# Mutations in a minibinder against a Chloroflexota nucleotidyltransferase domain protein

The target is a nucleotidyltransferase domain-containing protein from Chloroflexota, possibly one domain of a larger chain.

Target sequence: MWHVSHVILRGKGQVEARTDIAHLTAQERQALRAFVRELQRQFDGRVLSVLLFGSYARGEAQPDSDVDVAVIVDRDDLETRKAIRYLAVETWLEYGLYLSTRVWSQARWRRLEVLQTGLYRNLRREGIELLSPSPAMRD

Starting binder, a helical design of 75 residues: SLDELIKEMPELYAKEKNDIEAFSKIVDLVFDYLESNPSSSSKAKKILAELLKAFKKDFKVDFKDFGGLIKAQSQ

Computed backbone of the complex, before any changes:
């Protein structure tokens, strides 16, 4: 199960994961990168995927739109969910961007896949993976 | 409602003697509201962020300590 994040969204004979966030503002990109960096730093490999979805992923965001972010982790216990919420607060207060976060265990993510929920299908189609290889390789 | 949330935040501040726990409860209250009210206005979010900044400043809370605070709250 190690490093499953890239397999979850790509490399399975399914639609490949989107990774490009150039359509976002510089401030939005900076906030999301800081959030992901802190997630990786504080959870030391427990974060399997970070998905931007909803109107911001589709390029259809309006002023009141939430920035929808899903964080897929090994375990989504209360302690983990609260710690991730506090990181989202830190990002919000530092960069002015409220992140509407959802925290799902890998087991819950697989359950959503089995059920083929509309949310799961939308995430697979439009989700942008923020947990990526070195940015230098992409730029 | 947003009005009810804004009224409750100072009450938590005045009531709780532990500054870190008070701030943690205020954060939870704000996030529970926003999760229950998706696409709240940009103005509402800005107001809530400014209130959180003010409480964070008053409490001198370091976000790096939230891991320990979370464990203390869950006992």
């Amino acid at each position: 199960m190690w490093h499953v994040s890239h397999v979850i969204l790509r490399g399975k004979g399914q639609v490949e994961a989107r990774t490009d966030i150039a359509h976002l503002t510089a401030q939005e990109r900076q906030a999301l990168r800081a959030f992901v960096r802190e997630l990786q730093r504080q959870f030391d490999g427990r974060v399997l995927s970070v998905l931007l979805f909803g109107s911001y992923a589709r390029g259809e965001a309006q002023p009141d739109s939430d920035v929808d972010v899903a964080v897929i982790v090994d375990r989504d216990d209360l302690e983990t969910r609260k710690a991730i919420r506090y990181l989202a607060v830190e990002t919000w207060l530092e960069y002015g961007l409220y992140l509407s976060t959802r925290v799902w265990s890998q087991a819950r993510w697989r359950r959503l896949e089995v059920l083929q929920t509309g949310l799961y299908r939308n995430l697979r189609r439009e989700g942008i993976e923020l947990l990526s290889p070195s940015p230098a390789m992409r730029d | 409602s947003l009005d009810e949330l804004i009224k409750e935040m100072p009450e938590l501040y005045a009531k709780e003697k532990n500054d870190i726990e008070a701030f943690s409860k205020i954060v939870d209250l704000v996030f529970d509201y926003l999760e229950s009210n998706p696409s709240s206005s940009s103005k509402a979010k800005k107001i809530l962020a400014e209130l959180l900044k003010a409480f964070k400043k008053d409490f001198k809370v370091d976000f790096k300590d939230f891991g320990g605070l979370i464990k203390a709250q869950s006992q």

The site centres on a target helix that presents K82 and R85 beside a largely hydrophobic strip of Y86, V89, W92 and L93. Nearby target loops add Y98 and the acidic pair D64 and D66. All structures and binding outcomes here come from computation, and none is measured.

## Step 1: E35D

Binder E35, in helix 2, forms a salt bridge with target R85. Shortening it to aspartate sends computed binding sharply down. The bridge survives, so the contacts do not explain the loss, though the shorter reach may strain the pairing. The starting design remains the incumbent.

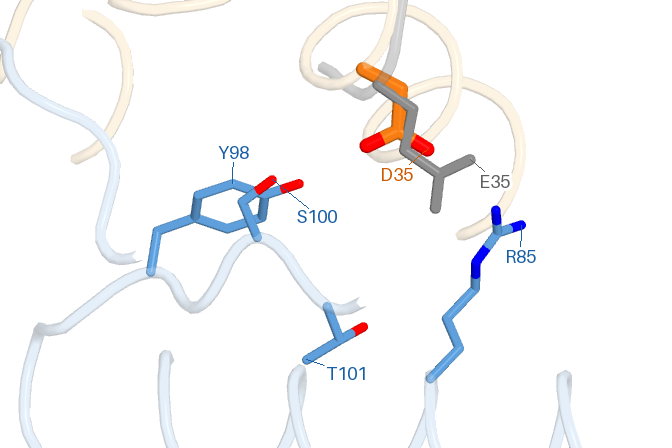
E35D near target R85 and Y98, with the old side chain gray, the new one orange and target residues blue. Only one of the repeated predictions is pictured each time, with dashes for its possible hydrogen bonds; the discussion ignores those that don't recur across predictions.

## Step 2: F31L

Binder F31, in helix 2, lies against target R85, A88, V89, W92 and Y98. The leucine variant is predicted to bind better and becomes the incumbent.

L31 touches only target R85 and V89. Binder D28 trades its salt bridge with target K82 for contact with Y86, and binder S42 loses some hydrogen bonding to target P63 and D64. A smaller hydrophobic side chain may let the helices settle together more comfortably.

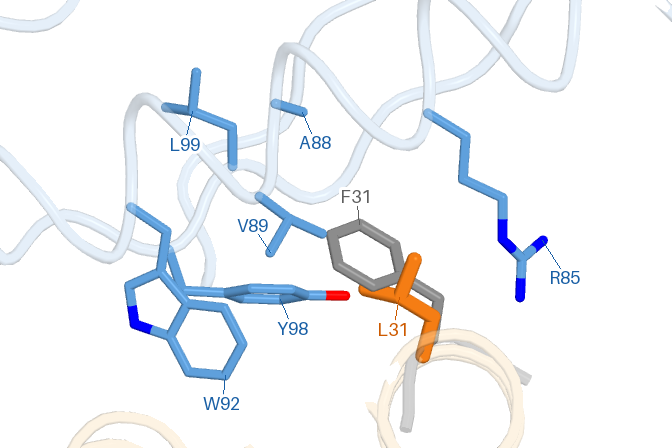
F31L among target R85, A88, V89, W92 and Y98.

## Step 3: F66L

In helix 4, binder F66 rests on target Y86. Computed binding goes up with leucine, making F31L/F66L the incumbent. L66 keeps the contact, while binder S24 loses its hydrogen bond to the same tyrosine. Leucine plausibly fits beside that ring more easily than a second aromatic group does.

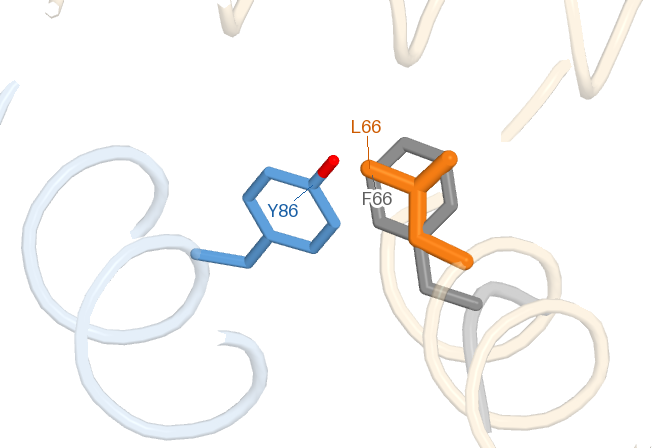
F66L beside target Y86.

## Step 4: D65E

Binder D65, in helix 4, makes no lasting contact with the target. Glutamate is predicted to be deleterious and is not kept. It also finds no partner, while binder S24 regains its bond to target Y86 and binder I70 loses touch with target K82. Any effect is probably indirect.

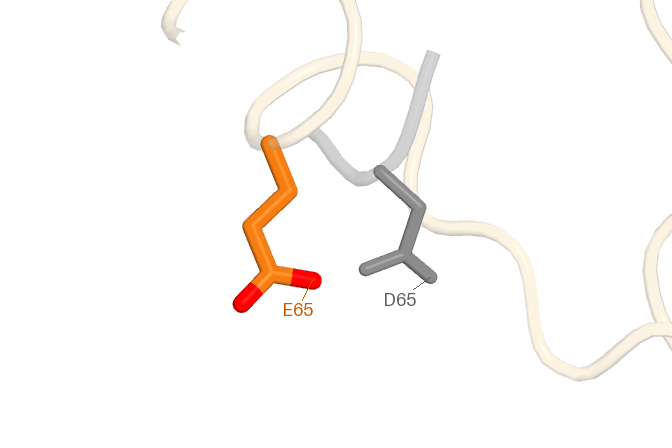
D65E, with no target residue close enough to draw.

## Step 5: K64D

Binder K64, also in helix 4, has no consistent target partner in the incumbent. Reversing its charge is expected to reduce affinity greatly, and the variant cannot be placed reliably on the target. No lost contact accounts for this, although an aspartate next to binder D65 might destabilize the helix.

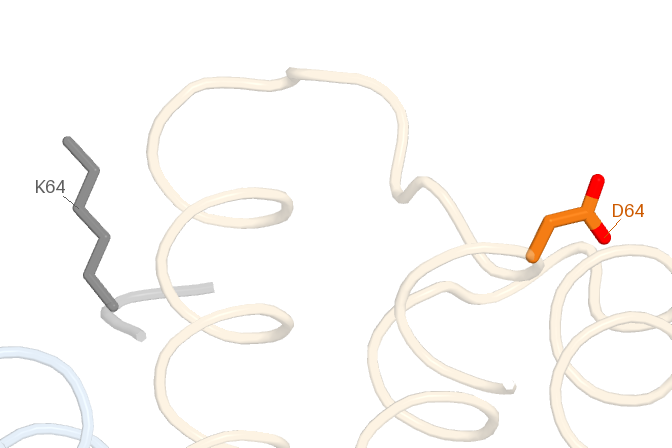
K64D laid onto the incumbent's pose, with no target residue close enough to draw.

## Step 6: L31E

Binder L31 sits against target R85 and V89. With glutamate here, computed binding falls steeply, and the binding geometry becomes uncertain. An acid could in principle pair with the arginine, but the cost of burying a charge beside valine probably dominates.

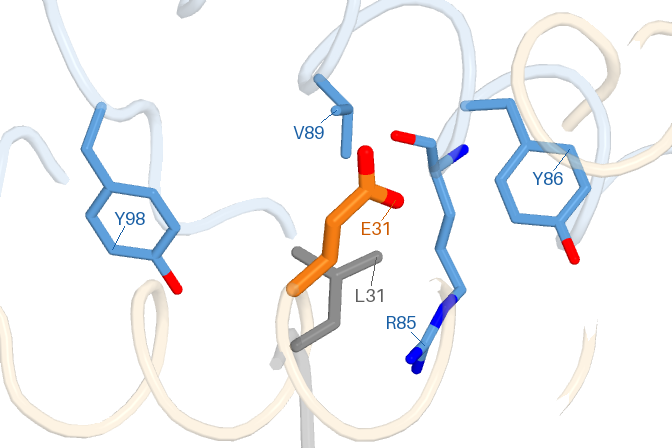
L31E laid onto the incumbent's pose, near target R85, Y86, V89 and Y98.

## Step 7: E35Y

Tyrosine replaces binder E35, a salt-bridge partner of target R85. The variant is predicted to bind worse than the incumbent. The bridge is gone, and Y35 only grazes target Y98. Together with E35D, this suggests that the position benefits from both negative charge and glutamate's length.

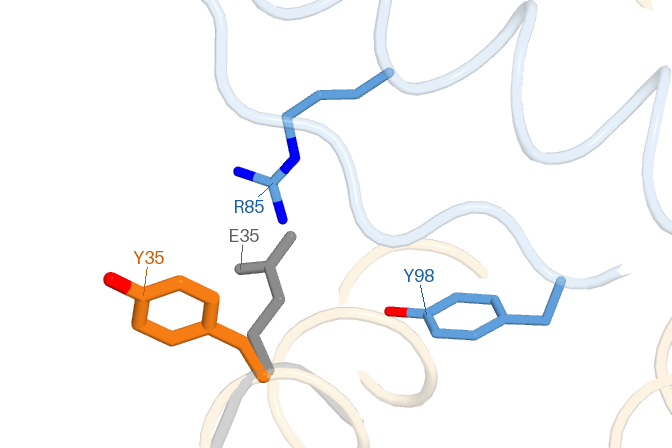
E35Y with target R85 and Y98.

## Step 8: K53F

In helix 3, binder K53 leans on target L93. Phenylalanine is expected to reduce affinity, so lysine stays. The ring makes only marginal contact with L93, and binder S24 again bonds to target Y86. A flexible lysine may suit this edge by offering its aliphatic stem while keeping its charge in water.

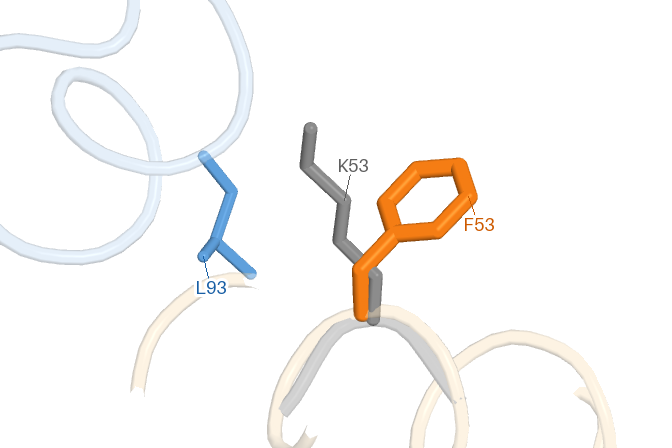
K53F next to target L93.

## Step 9: F63I

Binder F63, in helix 4, covers target V89, E90 and L93. Computed binding goes down with isoleucine. I63 keeps V89 and E90 but exchanges L93 for target Y86, to which binder S24 also bonds again. The ring's longer reach toward L93 may be what matters here.

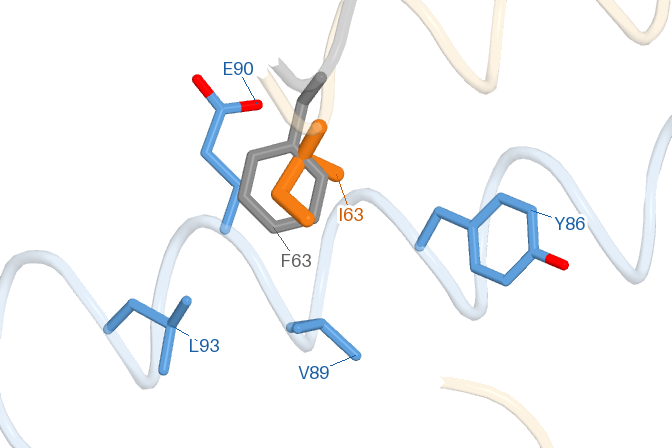
F63I among target Y86, V89, E90 and L93.

## Step 10: S41D

Binder S41, in the loop before helix 3, just brushes target D64. The mutation to aspartate is predicted to be deleterious. It puts a negative charge close to that target carboxylate, so repulsion is a likely cause.

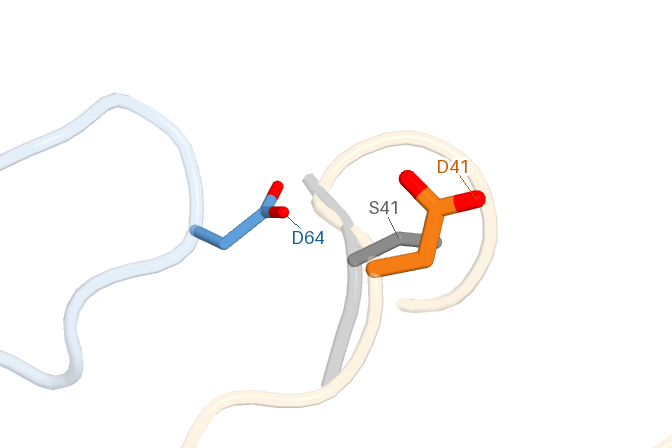
S41D beside target D64.

## Step 11: K45R

Binder K45, in helix 3, hydrogen-bonds to the backbone of target D64, forms a salt bridge with D66 and lies along Y98. The arginine variant is predicted to bind worse.

R45 retains those interactions, and binder S24 regains its bond to target Y86. However, binder S39 loses its backbone bond to target D66, and binder L48 comes off target W92. The bulkier charged group may displace its neighbours.

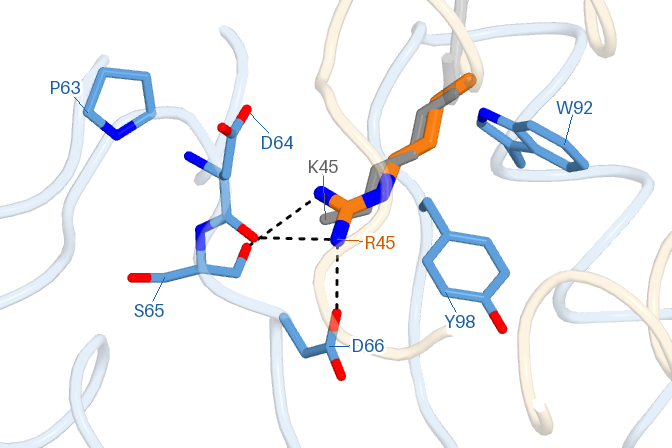
K45R with target D64, D66, W92 and Y98.

## Step 12: Q73W

Near the end of helix 4, binder Q73 hydrogen-bonds to target K82 in the incumbent. Tryptophan brings a large drop in computed binding. The modelled complex is too uncertain to assign new contacts, but losing a polar partner for the lysine and adding bulk could both contribute.

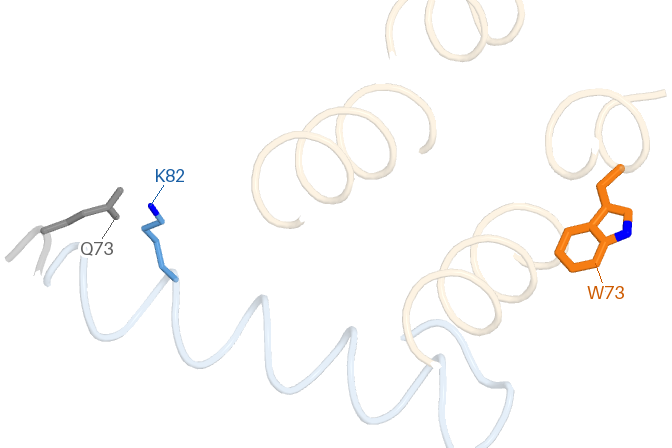
Q73W laid onto the incumbent's pose, beside target K82.

## Step 13: S41Y

Tyrosine takes the place of binder S41, which lightly touches target D64. This is predicted to be strongly deleterious.

Y41 finds no stable partner. In helix 2, binder V27, D28 and V30 lose their packing against target V89, Y86 and W92 respectively, although D28 recovers its bridge to target K82. A large loop residue may disturb how the adjoining helix sits.

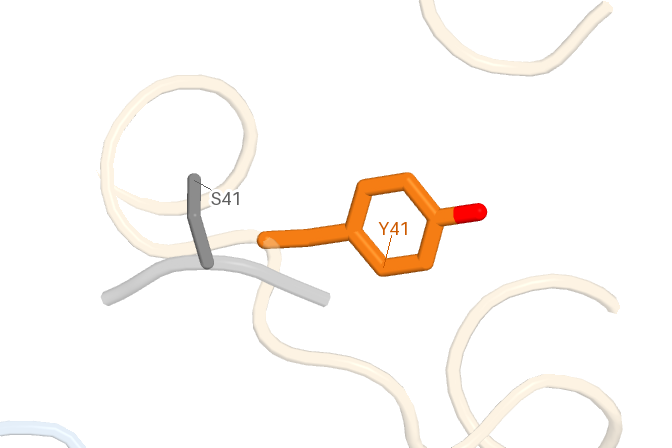
S41Y with the incumbent laid onto the new pose, and no target residue close enough to draw.

## Step 14: L48Y

Binder L48, in helix 3, contacts the ring of target W92. With tyrosine, the design is predicted to bind far worse, and no dependable arrangement of the complex emerges. The space beside the tryptophan is probably too tight or too nonpolar for a phenol.

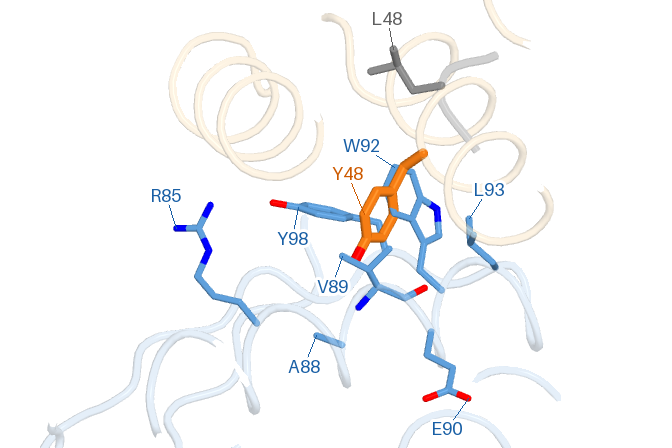
L48Y laid onto the incumbent's pose, near target V89, W92, L93 and Y98.

## Step 15: Q73F

Phenylalanine replaces binder Q73, the hydrogen-bond partner of target K82. The mutation is expected to reduce affinity severely, and the binder's placement is again unresolved. Like tryptophan, phenylalanine lacks glutamine's side-chain oxygen, which points to a preference for a slimmer hydrogen-bond acceptor.

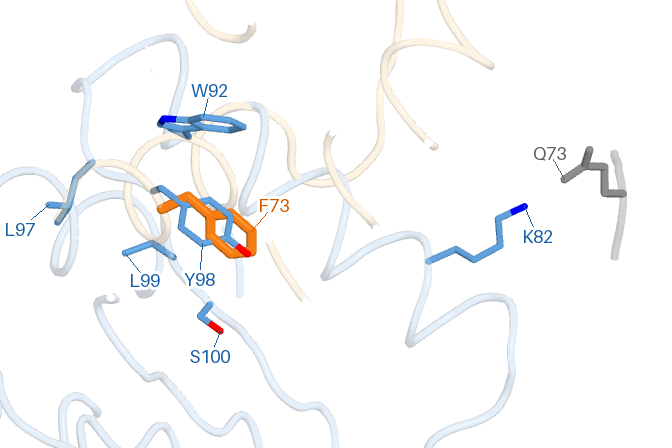
Q73F laid onto the incumbent's pose, with target K82, W92 and Y98 among the residues drawn.

## Step 16: S41K

Binder S41, with its faint contact to target D64, becomes lysine. Computed binding goes down relative to the incumbent.

K41 bonds to the backbone of target D64, forms a salt bridge with D66 and touches W92 and Y98. The binder shifts, so that its S24, D28 and K45 gain contacts with target Y86, K82 and W92 respectively, while its V27, V30 and S39 lose theirs with target V89, W92 and D66. The gains apparently do not repay the disruption, and a small neutral residue seems to suit this loop best.

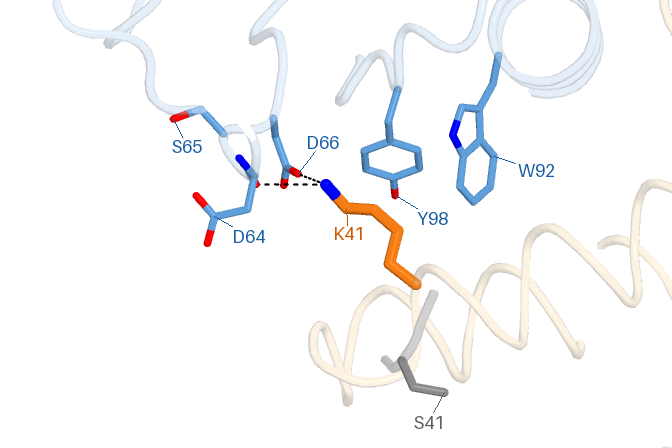
S41K with the incumbent laid onto the new pose, near target D64, D66, W92 and Y98.

## The final design: F31L/F66L

The best design carries only F31L/F66L and is predicted to bind far better than the starting binder, with a confidently modelled interface.

Final sequence: SLDELIKEMPELYAKEKNDIEAFSKIVDLVLDYLESNPSSSSKAKKILAELLKAFKKDFKVDFKDLGGLIKAQSQ

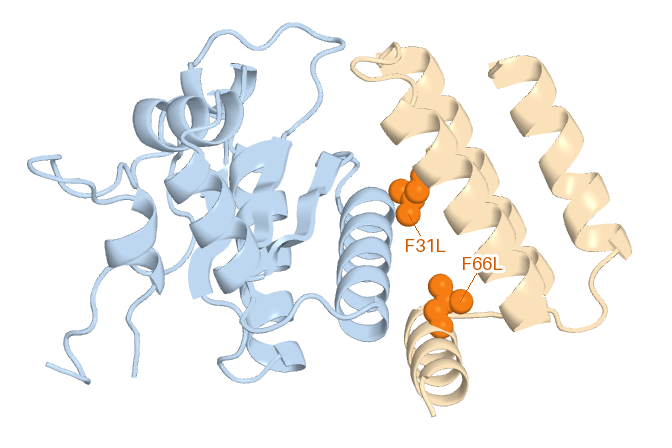
The final complex, with the target pale blue, the binder pale orange and the side chains changed by F31L/F66L as orange spheres.

## What this target wants from a binder

The predictions favor a closely fitted hydrophobic face over the target helix. Binder V27, L66 and I70 surround target Y86, while binder V30, L34, L48, A49 and L52 gather around target W92. Leucine is preferred to the aromatic alternatives tried at binder positions 31, 48 and 66. At position 63, phenylalanine is preferred to isoleucine, so size needs judging site by site.

Around that face, the favored design uses polar side chains of suitable length. Binder D32 and E35 pair with target R85, binder K45 engages target D64 and D66, and binder Q73 bonds to target K82. Serine at binder position 41 and lysine at 53 outperform their tested replacements.

The predictions argue against an acid at binder position 31, aromatics at 35, 53 or 73, and bulk or charge at 41. Conservative mutations such as E35D and K45R can lower computed binding, as can mutations at binder positions 64 and 65, which lack lasting target contacts. Extra contacts are an unreliable guide: the bond from binder S24 to target Y86 returns in several variants predicted to bind worse, and both retained mutations make a side chain smaller.